# Tuning a nanobody against a bacterial DUF503 protein

The target was a bacterial DUF503 domain-containing protein.

Target sequence: MIIGVCTIDLYLAESGSLKSKRQILRAIKDRIQSDFNVSVSEIDHHDLWQRATLGVAIVSTDVRFANRVLNKVVDLVGKEPRAEILQWALEIR

Starting nanobody, numbered sequentially along its chain: DVQLVESGGGLVQPGGSLRLSCAASGDTSGILDMGWYRQAPGKQRELVATISGLGYTQYADSVKGRFTISRDNAKNTVYLQMNSLRPEDTAVYYCNALKRLARYRAPDYWGQGTLVTVSS

Computed backbone of the complex, before any changes:
Amino acid sequence: MIIGVCTIDLYLAESGSLKSKRQILRAIKDRIQSDFNVSVSEIDHHDLWQRATLGVAIVSTDVRFANRVLNKVVDLVGKEPRAEILQWALEIR
Amino acid sequence: DVQLVESGGGLVQPGGSLRLSCAASGDTSGILDMGWYRQAPGKQRELVATISGLGYTQYADSVKGRFTISRDNAKNTVYLQMNSLRPEDTAVYYCNALKRLARYRAPDYWGQGTLVTVSS
């Protein structure tokens, strides 16, 4: 059993409230969970309206598959016009 | 590389006002977000205020209505107007900037801090 983990740091330049941040993040999380069988959650910067860190996890027996899925998740997040990816990291455990 | 230099700290009586400035110099291209954080002795650094490149702001609840953040994008300078100061506002105030260096590389930068002391 292997666990793929991805962290994605986001900047939300247009988010002027916690409500607007939640709307943007919900749209992103829904898109991820619609296209991929992964767990996704906000894991940092909960107190900031213009920042968020998403954590994404996948359980697999195939390292190449886990890497491919997590890279596709990053690509999908990168298409969201209301968010900018500041940095991301991938780890296989 | 970018450098952040804070100024305007000092000693002030309760109820007084101070205005902090933070100038970004060096390579100021790619600056996204700017803000102020503070750290009192024995405490963790905490958010005071942020301002995005589009002018959207956020304030900590403890300073809302008393502090105002503003930004001059042409000068890459951020200001913190602090009114109705209280002893609990005593801290070192740090300037912060989020700067995009490259695709998927956008670190935070920090100034050295300026001390604000609110005391009789």

All structures and outcomes here were predicted by computer, with nothing measured in a laboratory.

## Design 1: R105Q

The CDR3 substitution R105Q left predicted affinity about the same, and the starting design remained the incumbent. Arginine and glutamine both made a backbone-to-backbone hydrogen bond with target Leu86. That bond does not involve the side chain, which probably explains the tolerance.

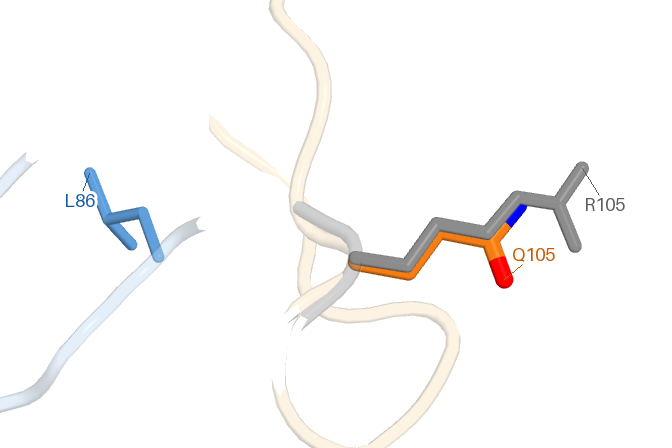
R105Q beside target Leu86, with the old side chain gray, the new one orange and target residues blue. In every panel, a dashed line is a polar contact in that particular model; the description keeps to bonds found in a majority of the models.

## Design 2: L32M and Q58W

Together, L32M in CDR1 and Q58W in CDR2 ranked worse. Met32 reached beyond target Tyr11 to Glu84 and Leu86. However, where Gln58 had hydrogen-bonded to the target backbone at Asp47 and Trp49, tryptophan kept only the Asp47 bond, and binder Arg105 lost its bond to target Leu86. Added packing may not have repaid these losses.

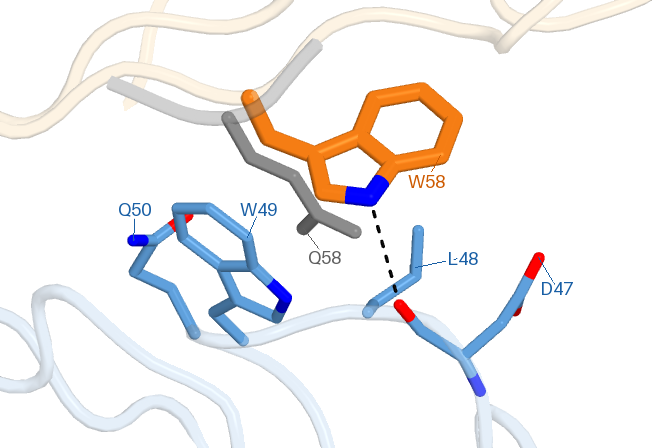
Q58W with target Asp47, Leu48, Trp49 and Gln50.

## Design 3: L32V and T50L

Pairing L32V with T50L in CDR2 made little difference to the ranking, so the incumbent stayed. Valine, like leucine, rested against target Tyr11. Leu50 gave up threonine's hydrogen bond to target Gln50, and binder Ser52 lost its bond to target Ala13. These bonds were perhaps dispensable, or offset by a new one from binder Asp33 to target Tyr11.

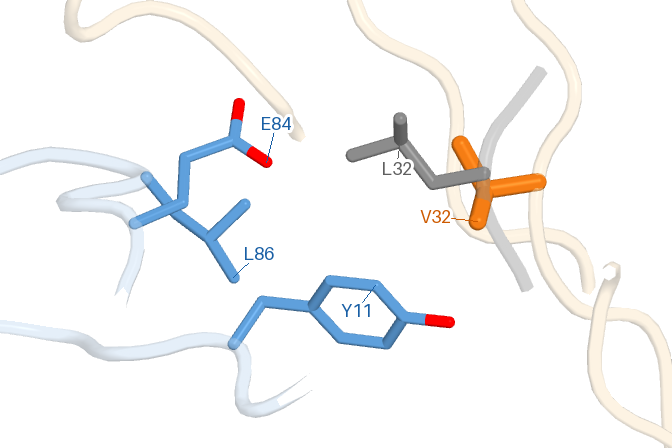
L32V with target Tyr11, Glu84 and Leu86.

## Design 4: T50I and L98M

Predicted affinity was lower with T50I and the CDR3 substitution L98M. Ile50 only grazed target Gln50, while Met98 kept leucine's contacts with target Tyr11, Arg51 and Leu86. Binder Asp33 even gained a salt bridge to target Arg51, so the contacts did not readily explain the decline.

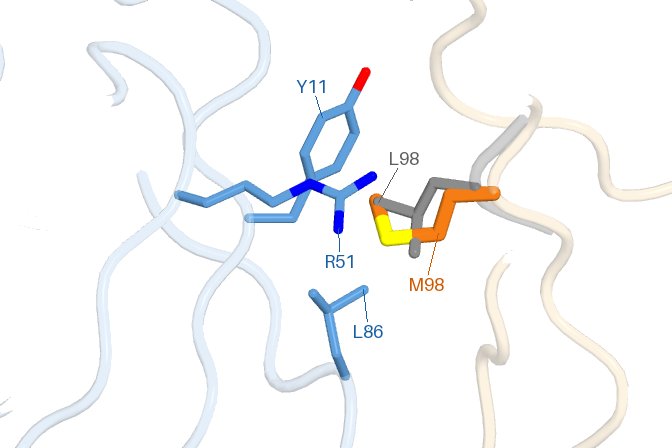
L98M among target Tyr11, Arg51 and Leu86.

## Design 5: R105V and A106H

The neighboring CDR3 substitutions R105V and A106H were expected to hurt. Val105 preserved its backbone bond to target Leu86. His106 hydrogen-bonded to target Glu84 and Leu86 but lacked alanine's backbone-to-backbone pairing, and binder Thr50 and Ser52 lost their hydrogen bonds. The larger histidine may have disturbed the fit along the target strand.

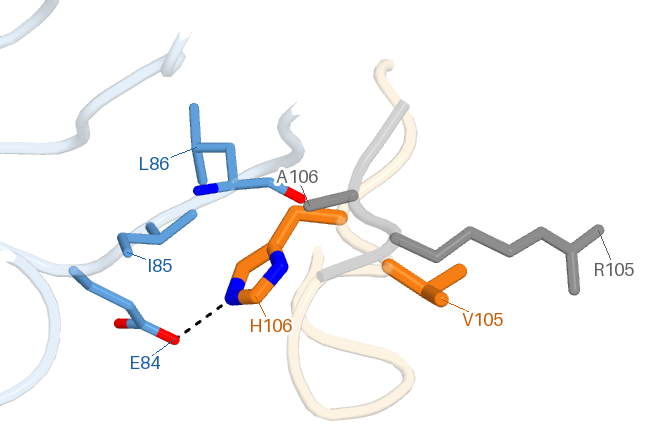
A106H and R105V beside target Glu84, Ile85 and Leu86.

## Design 6: L98Y

On its own, L98Y ranked far worse. Tyrosine touched the same target residues as leucine, namely Tyr11, Arg51 and Leu86, but CDR2 loosened: Thr50 and Ser52 lost their hydrogen bonds, and Leu54 left target Glu14. The bulky ring probably fitted this site only by shifting the rest of the binder.

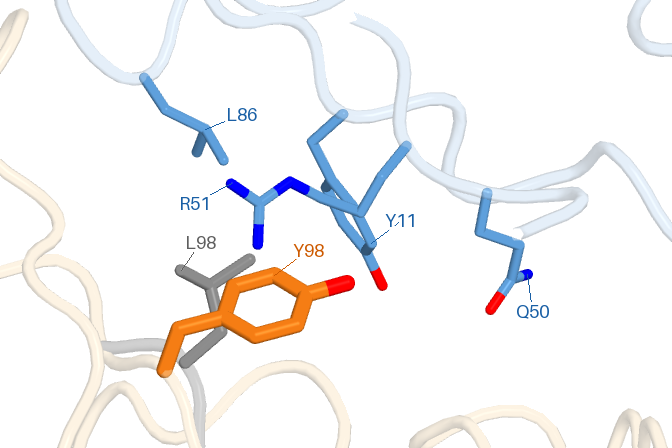
L98Y with target Tyr11, Gln50, Arg51 and Leu86.

## Design 7: D33F and L98F

Combining D33F in CDR1 with L98F gave much lower predicted affinity. Phe33 lay against target Tyr11 as aspartate had, whereas Phe98 lost leucine's contact with that residue. The same CDR2 contacts disappeared as in design 6, again suggesting that a ring fitted poorly at position 98, although Phe33 could have contributed.

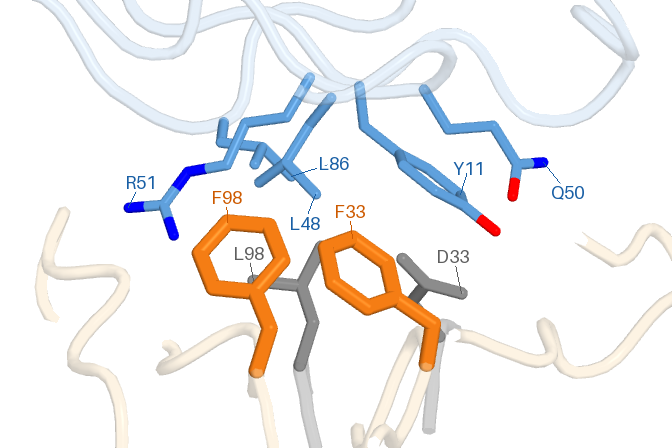
L98F and D33F with target Tyr11, Leu48, Gln50, Arg51 and Leu86.

## Design 8: Y104H and A106P

With Y104H and A106P in CDR3, the design ranked better and became the incumbent. Tyr104 had leaned on target Ile85 and Trp88; His104 instead hydrogen-bonded through its backbone to target Gln87. Proline, which has no amide hydrogen, lost alanine's backbone bond to target Leu86.

Elsewhere, binder Asp33, Arg100 and Arg105 gained contacts with target Tyr11, Glu84 and Gln87, respectively, while CDR2 lost several. The loop seemed to have settled differently, but this comparison could not separate the two substitutions.

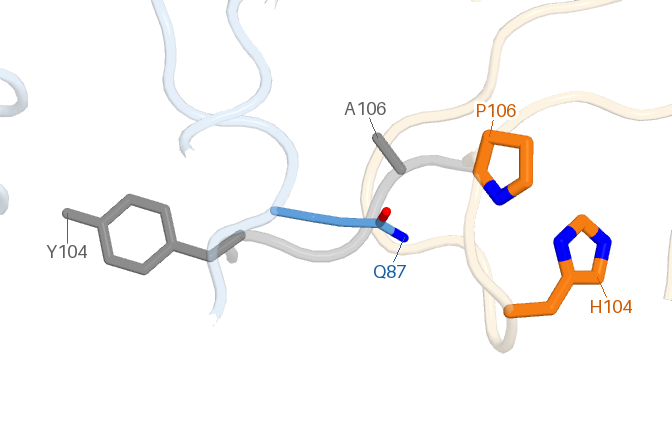
Y104H and A106P near target Gln87, with the old binder superimposed on the new pose.

## Design 9: Q58V and D108I

Q58V and the CDR3 substitution D108I were expected to hurt greatly. The binder could no longer be placed reliably, leaving its new contacts unknown. In the incumbent, Gln58 bonded to the target backbone at Asp47 and Trp49, and Asp108 formed a salt bridge with target Arg51. Hydrocarbon side chains can do neither, a plausible reason for the drop.

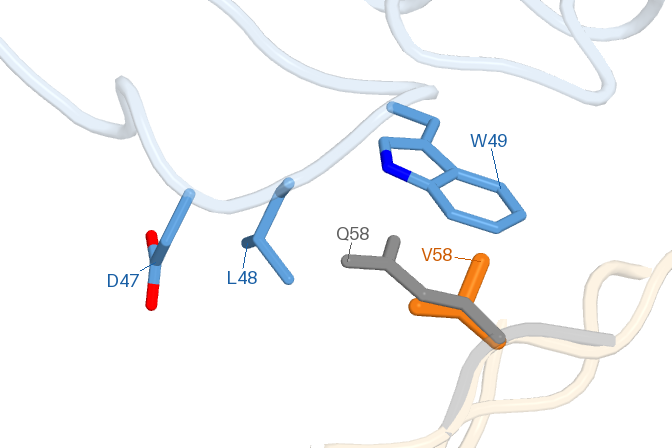
Q58V overlaid on the earlier pose, beside target Asp47, Leu48 and Trp49.

## Design 10: D33L and Y56L

D33L and the CDR2 substitution Y56L raised predicted affinity, and both were carried forward. Leu33 surrendered aspartate's hydrogen bond to target Tyr11 and made only glancing contacts, but binder Leu32 gained a backbone bond to that tyrosine and reached target Leu86. Tyr56 had touched target Glu14 and Gly16; Leu56 nestled against Gly16, Trp49 and Gln50. The smaller nonpolar side chain may have fitted better between these target loops, although either substitution could have driven the gain.

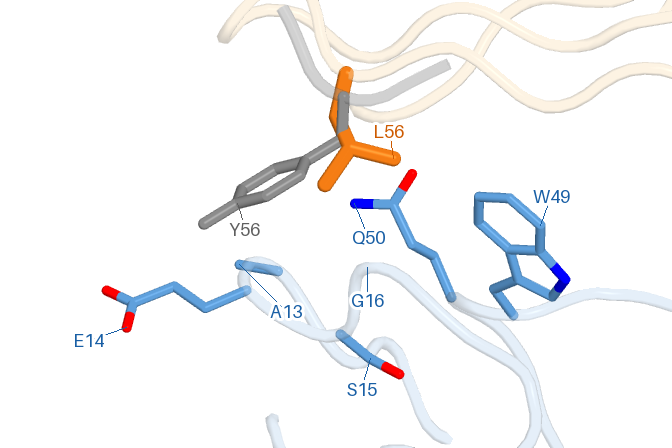
Y56L with target Ala13 through Gly16, Trp49 and Gln50.

## Design 11: L56D and R105Q

The design carrying L56D and R105Q ranked far worse. Asp56 lost leucine's packing and merely brushed target Ala13 and Gln50. Gln105 scarcely reached target Gln87, whereas arginine had rested on Gln87 and Ala89. A charge in leucine's snug site was a likely cost, but R105Q, though neutral earlier, might have mattered in the rearranged loop.

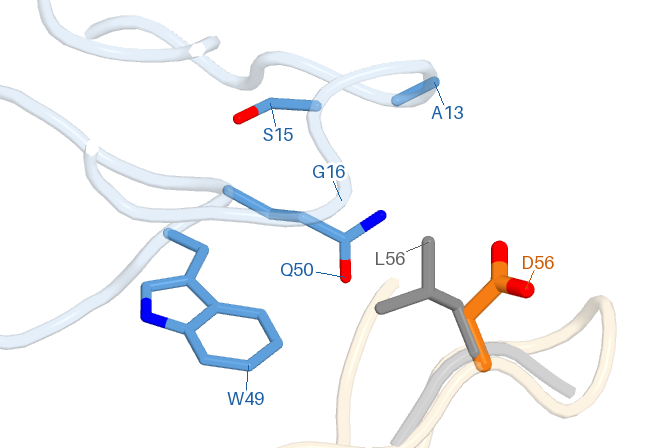
L56D with target Ala13, Ser15, Gly16, Trp49 and Gln50.

## Design 12: L32Y and L98F

Predicted affinity fell sharply with L32Y and L98F. Tyr32 gained a hydrogen bond to target Arg51 but lost the backbone bond to target Tyr11. Phe98 left target Arg51 and Leu86 for His45 and Leu48, and binder Arg105 came close to the likewise positive target Arg51. The two rings apparently forced a less favorable arrangement.

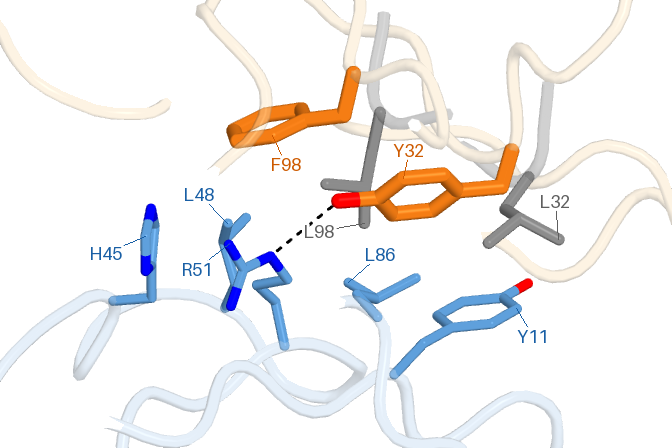
L32Y and L98F with target Tyr11, His45, Leu48, Arg51 and Leu86.

## Design 13: R100N and P107S

Introducing R100N and P107S into CDR3 was expected to hurt badly. Asn100 replaced arginine's salt bridge to target Glu84 with a hydrogen bond. Ser107 hydrogen-bonded to target Gln87 but lost proline's packing against Leu86 and Gln87. The new bonds probably could not make up for the lost charge pairing and ring rigidity.

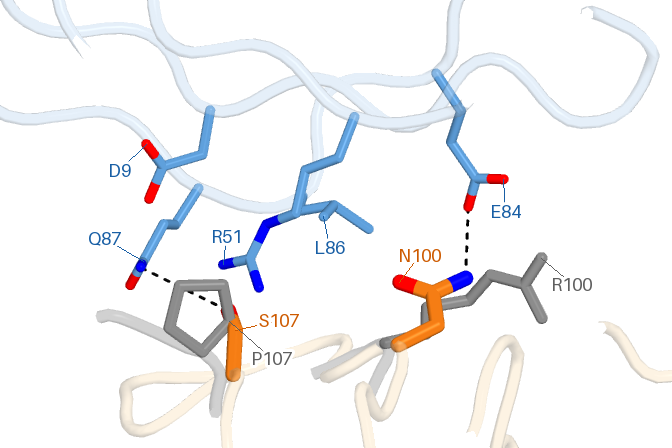
P107S and R100N with target Asp9, Arg51, Glu84, Leu86 and Gln87.

## Design 14: P106A

The reversion P106A ranked better and gave a new incumbent. Proline had only skimmed target Arg51 and Gln87. Alanine, its amide hydrogen available, recovered backbone pairing and packing with target Leu86 and also bonded to Gln87. Binder His104 now lay against target Ile85 and hydrogen-bonded to Trp88. This suggested that histidine had supplied the benefit in design 8, although the surrounding sequence had since changed.

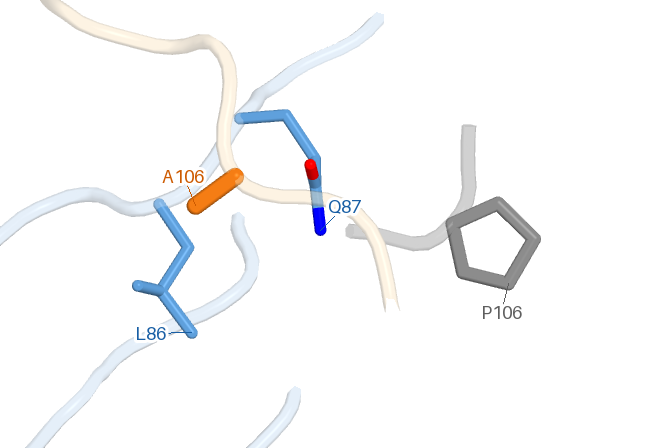
P106A beside target Leu86 and Gln87, with the old binder superimposed on the new pose.

## Design 15: L54K and R100L

L54K in CDR2, together with R100L, made predicted affinity much lower. Lys54 exchanged leucine's contact with target Ala13 for a salt bridge to Glu14, while Leu100 lost the bridge to target Glu84. Binder Ala106 also lost its bond to target Gln87. As in design 13, removing Arg100 may have been costly, and a salt bridge elsewhere did not rescue the design.

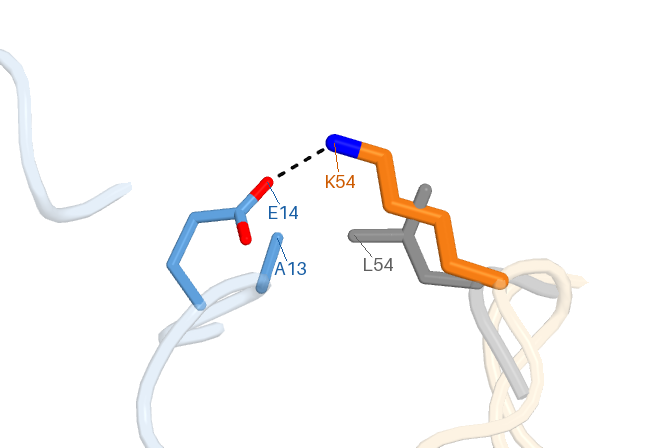
L54K beside target Ala13 and Glu14.

## Design 16: L33I and S52L

L33I with the CDR2 substitution S52L ranked far worse, and no dependable binding arrangement emerged. In the incumbent, Leu33 rested on target Arg51, while Ser52 lay just within reach of target Tyr11 and Gln50. Altered branching or added bulk might have caused crowding, but there were no reliable contacts to confirm this.

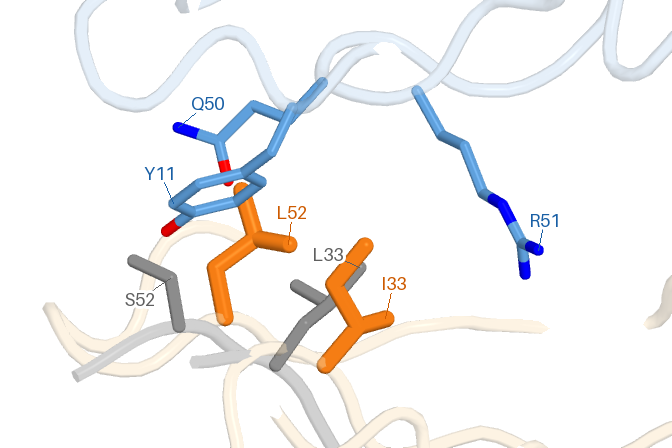
L33I and S52L with target Tyr11, Gln50 and Arg51.

## The resulting nanobody

Design 14 was the best overall, retaining D33L, Y56L and Y104H. It ranked far better than the starting nanobody, and its interface was predicted with confidence.

Final sequence: DVQLVESGGGLVQPGGSLRLSCAASGDTSGILLMGWYRQAPGKQRELVATISGLGLTQYADSVKGRFTISRDNAKNTVYLQMNSLRPEDTAVYYCNALKRLARHRAPDYWGQGTLVTVSS

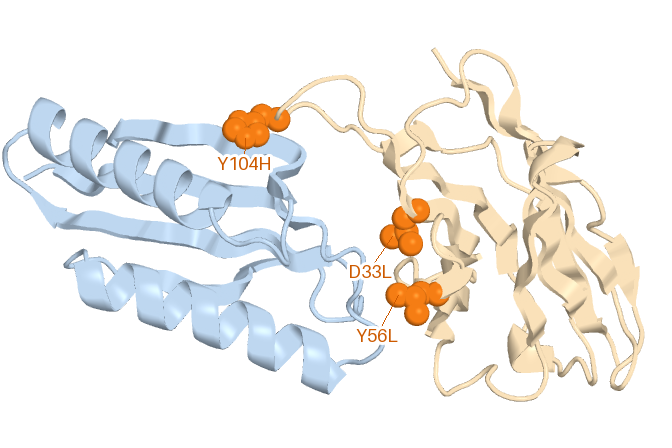
The final complex, with the target pale blue, the binder pale orange and side chains that differ from the start as orange spheres.

## What the predictions favored

The predictions favored a CDR3 whose backbone, at positions 105 and 106, paired with target Leu86. Alanine suited position 106, and His104 offered both packing and a hydrogen bond to target Trp88. Binder Arg100 and Asp108 supplied charges complementary to target Glu84 and Arg51, while binder Gln58 bonded to the target backbone at Asp47 and Trp49. Replacing any of these three accompanied a worse ranking, though always alongside another substitution.

Around these polar anchors, medium-sized aliphatic side chains were preferred: leucines at binder positions 32, 33 and 98 against the target patch of Tyr11, Arg51 and Leu86, and at 54 and 56 against the target loops. The predictions argued against an aromatic ring at 98, proline at 106 and, less certainly, a negative charge at 56.